# Point mutations in a minibinder against a MalT-like TPR protein

The target was a MalT-like TPR region domain-containing protein from Micrococcaceae.

Target sequence: MAGGVLGKGGRSVGPEGEIWHTDPSSLRDVVLDQAAMKAGLGEYPSLERVWALSLLDRGQQAVAEGQVLLTGSTDRFRPLLVLAHAYQRQYRWHEAALLQEEALRLARSPAREALVRYEIGRRFFDEALYRDAAAELEWAYDLYRTAGRERLARVCRQALHRAREVLAATCVTDYPSV

Starting binder sequence: MTEGERYVRAHLKKAFNILVYGGMSEEEAKRELREIVAELFPGVDPEERAENAREYLGRLEEVVERAFRIVEARR

This is the structural model for those sequences.
């Protein structure tokens, strides 16, 4: 989700959709231009660098640098989410969950809460816990919509649609649709 | 837990979750998952599977896909 976890710093990793994007099927972030992302590693600020390392499958390095970043930060909100994302990509879902719970406690606005819940929803989707994923993604959608954040609400709605699609494909016939 | 063990465990958990969402009890899902693994990893013990998880990634993904197909067939 462009500009979300990285905030406006996402510009240093490149515009949304040029170097990386969120895959609509898996809800994982994927690299579109590895060479461009690698070339930027020496120049990225710490937050963006951890994100880029995660996407380039340098997960151990991403975690190590993310921990240093978190320890050295007075505003822990975005460092928590970037580190959680690095853990999730290595299938360290429990560690990701603990960091996301802390970020949720730090979220002082509906938009920040929505961001955390979107990331939690993506983690649940990655775990194949599609009902829990849909619940968090719907919550994030409602928060962004109510806050007037229409682009971010659309991102959440698309992810929600995907989670519901997979849930419907796996759920035995008595799902209550009301 | 090693990286390989994490990869294997994650894919098995995904397949398990899919089977349970598809209406299996947890005990049924565990039995079905064991059969899927035996079919897709013939003669490969758990230690070898974990130590070579990246080499076996295609088969691990097939475990997940097989769980989807089983649930679809039961509908």
């Amino acid at each position: 989700m462009a500009g979300g976890v990285l905030g406006k710093g996402g510009r240093s990793v490149g515009p949304e959709g040029e170097i990386w994007h969120t895959d609509p099927s898996s809800l994982r972030d994927v690299v579109l231009d590895q060479a461009a992302m690698k070339a930027g590693l020496g120049e990225y600020p710490s937050l963006e660098r951890v994100w880029a390392l995660s996407l380039l499958d340098r997960g151990q390095q991403a975690v190590a640098e993310g921990q240093v970043l978190l320890t050295g930060s007075t505003d822990r909100f975005r460092p928590l989410l970037v580190l959680a994302h690095a853990y999730q990509r290595q299938y360290r879902w429990h560690e990701a969950a603990l960091l996301q719970e802390e970020a949720l406690r730090l979220a002082r606005s509906p938009a920040r809460e929505a961001l955390v819940r979107y990331e939690i929803g993506r983690r649940f989707f990655d775990e194949a816990l599609y009902r829990d994923a849909a619940a968090e993604l719907e919550w994030a959608y409602d928060l962004y919509r109510t806050a007037g954040r229409e682009r971010l609400a659309r991102v959440c709605r698309q992810a929600l649609h995907r989670a519901r699609e997979v849930l419907a494909a796996t759920c035995v016939t008595d799902y209550p649709s009301v | 837990m090693t990286e390989g063990e994490r990869y294997v465990r994650a894919h098995l958990k995904k397949a398990f979750n899919i089977l349970v969402y598809g209406g299996m009890s947890e005990e049924e899902a565990k039995r079905e998952l064991r059969e899927i693994v035996a079919e897709l990893f013939p003669g490969v013990d758990p230690e070898e599977r974990a130590e070579n998880a990246r080499e076996y990634l295609g088969r691990l993904e097939e475990v997940v896909e097989r769980a989807f197909r089983i649930v679809e067939a039961r509908r």

All structures and outcomes described here were computed by a predictive model, and none was measured by experiment.

## 1. Leucine in place of Tyr21

In the starting design, Tyr21 on the binder's first helix lay against the target's Leu129 and Tyr130 and formed hydrogen bonds to the backbone of Tyr130 and Arg131. With leucine in its place, the mutant was predicted to bind far more tightly, and it became the running best.

Leu21 rested against a different patch of the target, made of Leu167, Thr170 and Cys171. The binder's Ile18 gained contact with target Ala128, while its Gly22 lost a backbone hydrogen bond to target Thr170. A compact aliphatic side chain probably fitted this largely nonpolar patch well enough to outweigh the lost hydrogen bonds.

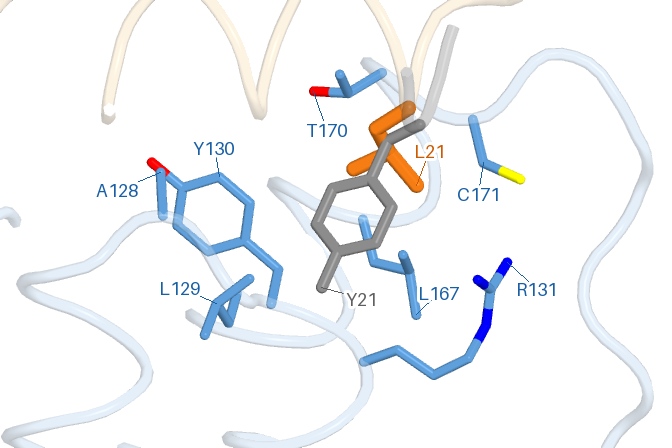
Leucine (orange) in place of Tyr21 (gray), with target residues in blue, including Leu129, Tyr130, Leu167 and Thr170. Here and below, any dashes link polar atoms that lie close in one sampled model; some don't hold up in repeat predictions, and the text doesn't count them.

## 2. Lysine in place of Phe68

Phe68, on the binder's third helix, touched the target's Tyr130 and Val166. Exchanging it for lysine gave a mutant predicted to bind much more weakly than the running best.

No reliable bound arrangement emerged, so the lysine's contacts could not be read. The likely cost was trading a flat, nonpolar ring for a flexible chain whose charged tip prefers water.

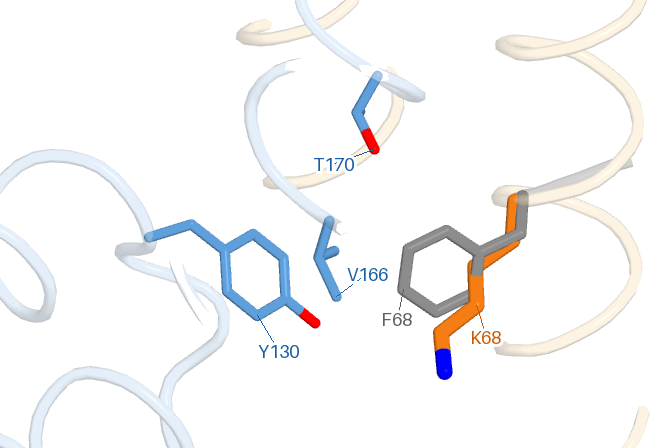
Lysine in place of Phe68, overlaid on the earlier complex beside target Tyr130, Val166 and Thr170.

## 3. Phenylalanine in place of Tyr7

This mutation removed only the hydroxyl group from the binder's Tyr7, a first-helix residue that leaned on target Tyr91. Predicted binding was far weaker, and the running best kept its tyrosine.

The model could not place the mutant on the target with any certainty. Since Tyr7 had shown no hydrogen bond to the target, the contacts did not explain so large an effect.

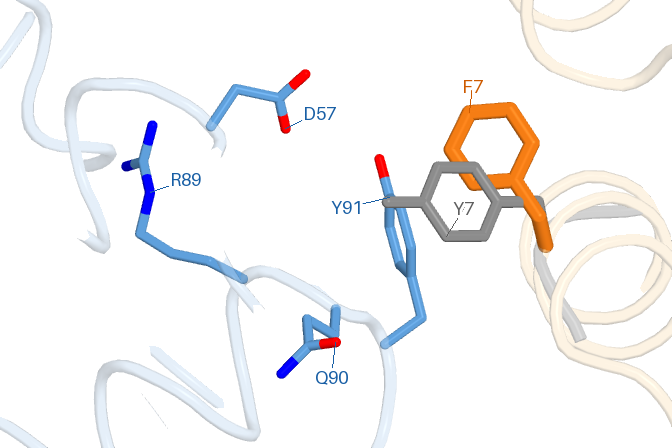
Phenylalanine in place of Tyr7, superimposed on the earlier complex near target Asp57, Arg89, Gln90 and Tyr91.

## 4. Asparagine in place of Phe68

Asparagine, small and uncharged, replaced the binder's Phe68 ring where it met target Tyr130 and Val166. This mutant was predicted to bind far more weakly and was set aside.

Its position on the target was again uncertain. A neutral polar residue had now fared as poorly as a charged one, suggesting that the loss of the large hydrophobic side chain was the common cause.

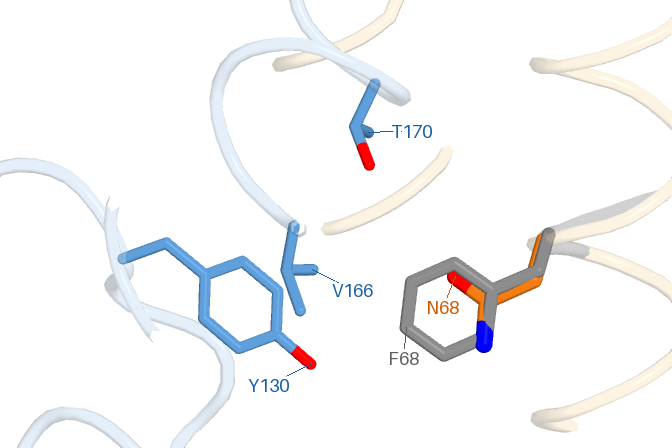
Asparagine in place of Phe68, overlaid on the earlier complex with target Tyr130, Val166 and Thr170.

## 5. Tryptophan in place of His11

His11, on the binder's first helix, sat against target Tyr91. With the larger rings of tryptophan there, the mutant was predicted to bind about as tightly as the running best, and the mutation was not carried forward.

Trp11 touched the same tyrosine, and the binder's Lys14 gained a hydrogen bond to the backbone of target Asp126. Histidine may already have supplied most of the useful contact at this position.

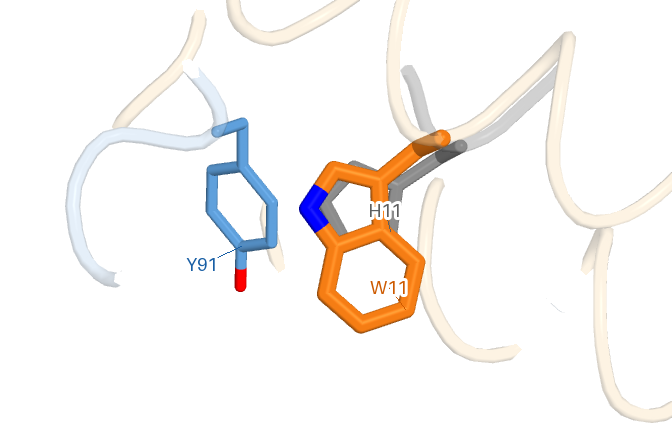
Tryptophan in place of His11, next to target Tyr91.

## 6. Lysine in place of Asn17

The binder's Asn17, also on the first helix, formed a hydrogen bond to the backbone of target Glu127 and lay against Ala128. Substituting lysine weakened predicted binding sharply, so asparagine stayed.

The model offered no dependable complex for this mutant. A positive charge near a glutamate might look attractive, but the original bond went to the backbone, and a short amide probably suited that spacing better than a long amine.

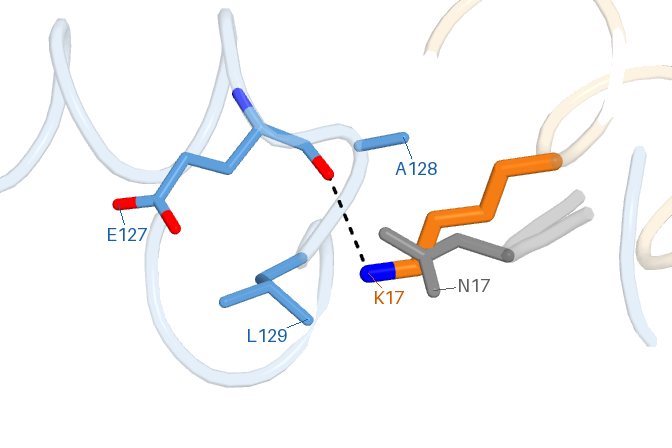
Lysine in place of Asn17, with target Glu127, Ala128 and Leu129.

## 7. Threonine in place of Ala10

The methyl group of Ala10, on the binder's first helix, nestled against target Tyr91 and Trp93. The threonine mutant was predicted to bind much more weakly, leaving the running best unchanged.

No convincing binding geometry was found. Threonine's branched, partly polar side chain may have been too bulky beside the two aromatic rings, and it is also less favorable in a helix than alanine.

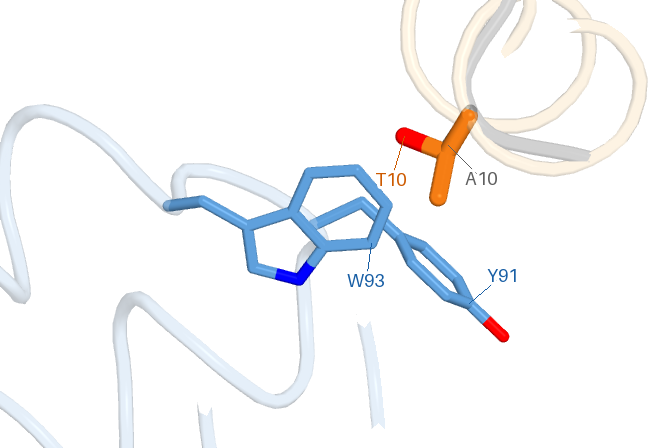
Threonine in place of Ala10, superimposed on the earlier complex beside target Tyr91 and Trp93.

## 8. Arginine in place of Glu72

Glu72, on the binder's third helix, made no consistent contact with the target, and arginine reversed its charge. The mutant was predicted to bind more tightly and became the running best, now carrying Leu21 and Arg72.

Arg72 only grazed target Ala169, too little to account for the gain. The charge reversal may have improved longer-range electrostatics, or stabilized the helix near its C-terminal end, where positive residues are generally favored.

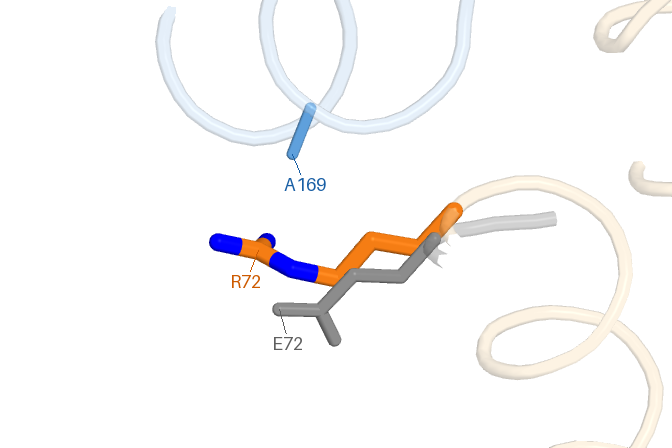
Arginine in place of Glu72, near target Ala169.

## 9. Tryptophan in place of Leu21

In the running best, the binder's Leu21 contacted target Tyr130, Leu167, Thr170 and Cys171. When tryptophan took its place, the model predicted far weaker binding, and leucine was retained.

Of those partners, Trp21 kept only Leu167. The broad, rigid indole apparently could not settle where leucine did. Together with the starting tyrosine, this suggested that shape mattered more here than hydrophobic bulk.

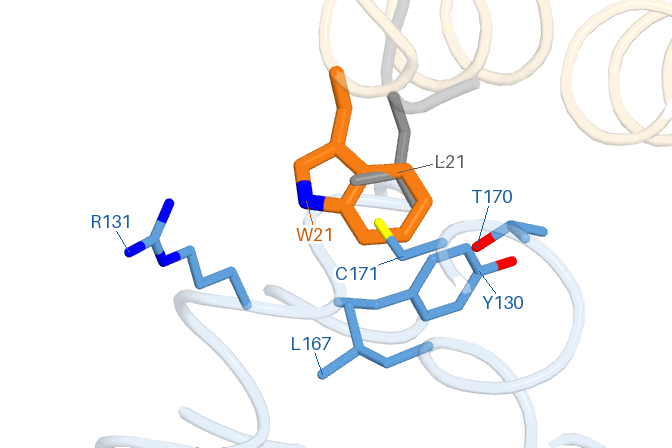
Tryptophan in place of Leu21, among target Tyr130, Arg131, Leu167, Thr170 and Cys171.

## 10. Histidine in place of Lys14

Lys14 extended from the binder's first helix along target Trp93, Glu127 and Ala128. The histidine mutant was predicted to bind far more weakly and was dropped.

Its placement was too uncertain to reveal new contacts. Lysine can lay its methylene groups against a ring while keeping a positive charge near an acidic residue. Histidine, shorter and mostly neutral, could probably do neither as well.

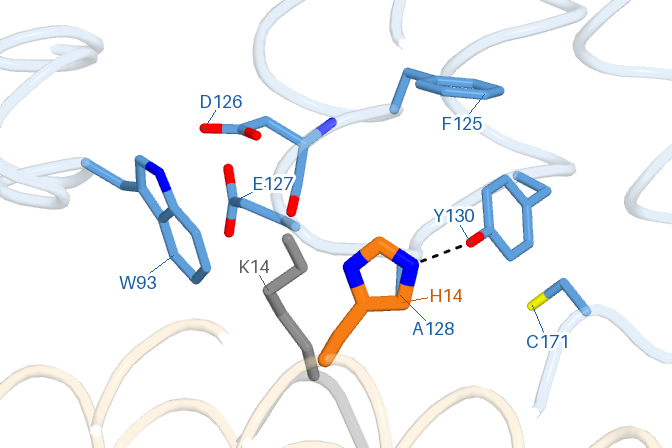
Histidine in place of Lys14, with target residues including Trp93, Asp126, Glu127 and Ala128.

## 11. Phenylalanine in place of Arg75

Arg75, the binder's C-terminal residue just beyond the third helix, formed a hydrogen bond to the backbone of target Ala168 and touched Ala169. Phenylalanine here caused a large fall in predicted binding strength, and the running best stood.

Phe75 lay against target Val172 instead. Its ring cannot donate a hydrogen bond, and the new nonpolar contact seemingly did not make up for the arginine's hold on the end of the target helix.

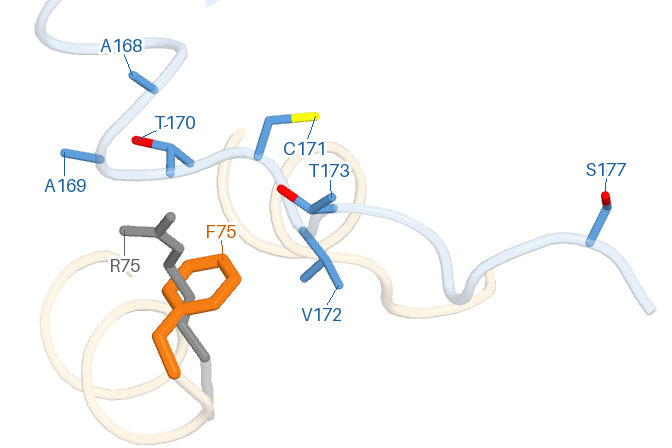
Phenylalanine in place of Arg75, with target residues including Ala168, Ala169 and Val172.

## 12. Isoleucine in place of Tyr7

The binder's Tyr7, still resting on target Tyr91, was exchanged for branched, aliphatic isoleucine. This mutant was predicted to bind more tightly, so Ile7 joined Leu21 and Arg72 in the running best.

Ile7 met the same target tyrosine, showing that the contact needed neither a hydroxyl nor a ring. Its shape may have fitted Tyr91 better, although the contacts left unexplained why isoleucine helped when phenylalanine had cost so much.

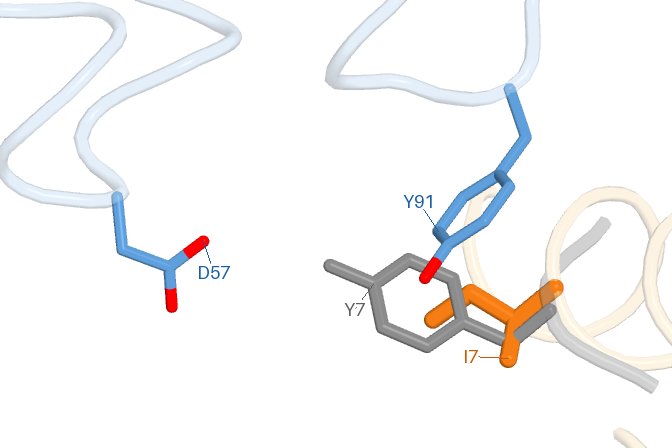
Isoleucine in place of Tyr7, beside target Asp57 and Tyr91.

## 13. Serine in place of Asp45

Asp45 lay in a binder loop and had no lasting contact with the target. Replacing it with serine left predicted binding essentially unchanged, and the running best kept aspartate.

Ser45 likewise found no regular partner on the target. The position was presumably too far from the interface for the lost charge to matter.

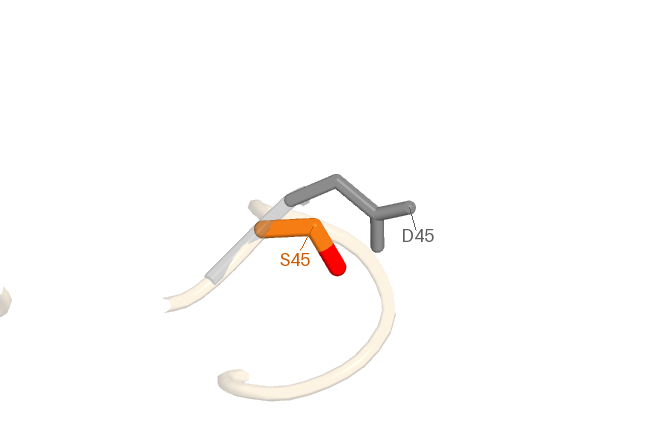
Serine in place of Asp45, with no target residue near enough to be shown.

## 14. Tyrosine in place of Leu21

This mutation restored the starting residue where the binder's Leu21 met target Tyr130, Leu167, Thr170 and Cys171, now with Ile7 and Arg72 present. The mutant was predicted to bind much more weakly, and leucine remained.

Tyr21 lay along target Leu129, Tyr130 and Arg131, with a hydrogen bond to the Tyr130 backbone, while the binder's Phe68 gained contact with target Thr170. As in the starting design, tyrosine missed the target patch around Leu167 and Cys171, which was probably worth more than these contacts.

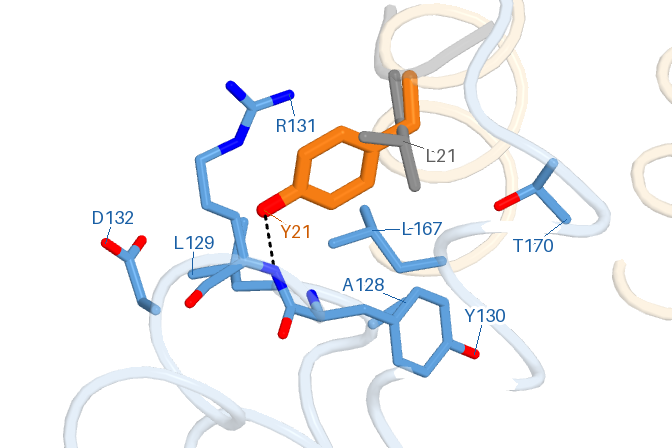
Tyrosine in place of Leu21, with target residues including Leu129, Tyr130, Arg131, Leu167 and Thr170.

## 15. Phenylalanine in place of Arg75, alongside Ile7

Phenylalanine was tried at the binder's C-terminus again, this time in the design containing Ile7, where Arg75 still bonded to the backbone of target Ala168 and touched Ala169. The mutant was predicted to bind more weakly, though by a smaller margin than before, and was not kept.

Phe75 merely brushed target Val172. A loss in both backgrounds supported the inference that the arginine's backbone hydrogen bond was useful.

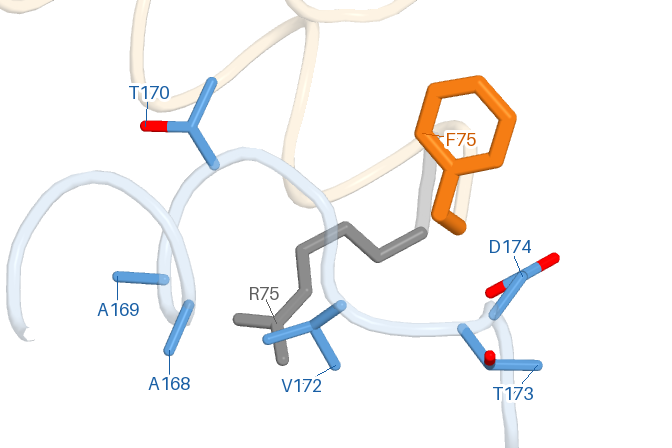
Phenylalanine in place of Arg75, near target residues including Ala168, Ala169, Val172 and Thr173.

## The best design and what the target favored

The best design overall was mutant 12, with isoleucine in place of Tyr7, leucine in place of Tyr21 and arginine in place of Glu72. It was predicted to bind far more tightly than the starting design, and its interface was modelled with confidence.

Final binder sequence: MTEGERIVRAHLKKAFNILVLGGMSEEEAKRELREIVAELFPGVDPEERAENAREYLGRLEEVVERAFRIVRARR

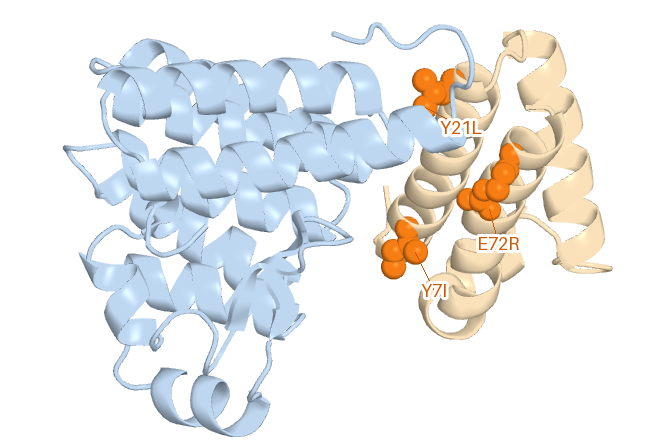
The whole final complex, with the target in pale blue, the binder in pale orange and the side chains that differ from the start as orange spheres.

The predictions favored a binder whose first helix carried compact nonpolar side chains: isoleucine at 7 against target Tyr91, alanine at 10 against Tyr91 and Trp93, and leucine at 21 against Tyr130, Leu167, Thr170 and Cys171. Between these, they favored keeping the binder's long Lys14 and its hydrogen-bonding Asn17 beside target Glu127 and Ala128. Toward the binder's C-terminus, they preferred a hydrophobic ring at 68 against target Tyr130 and Val166, arginine over glutamate at 72, and arginine at 75 to reach the backbone of target Ala168.

Tryptophan at binder position 11 and serine at 45 made little difference. The choices to avoid, according to the predictions, were tyrosine or tryptophan at 21, polar residues at 68, phenylalanine at 7 or 75, threonine at 10, histidine at 14 and lysine at 17.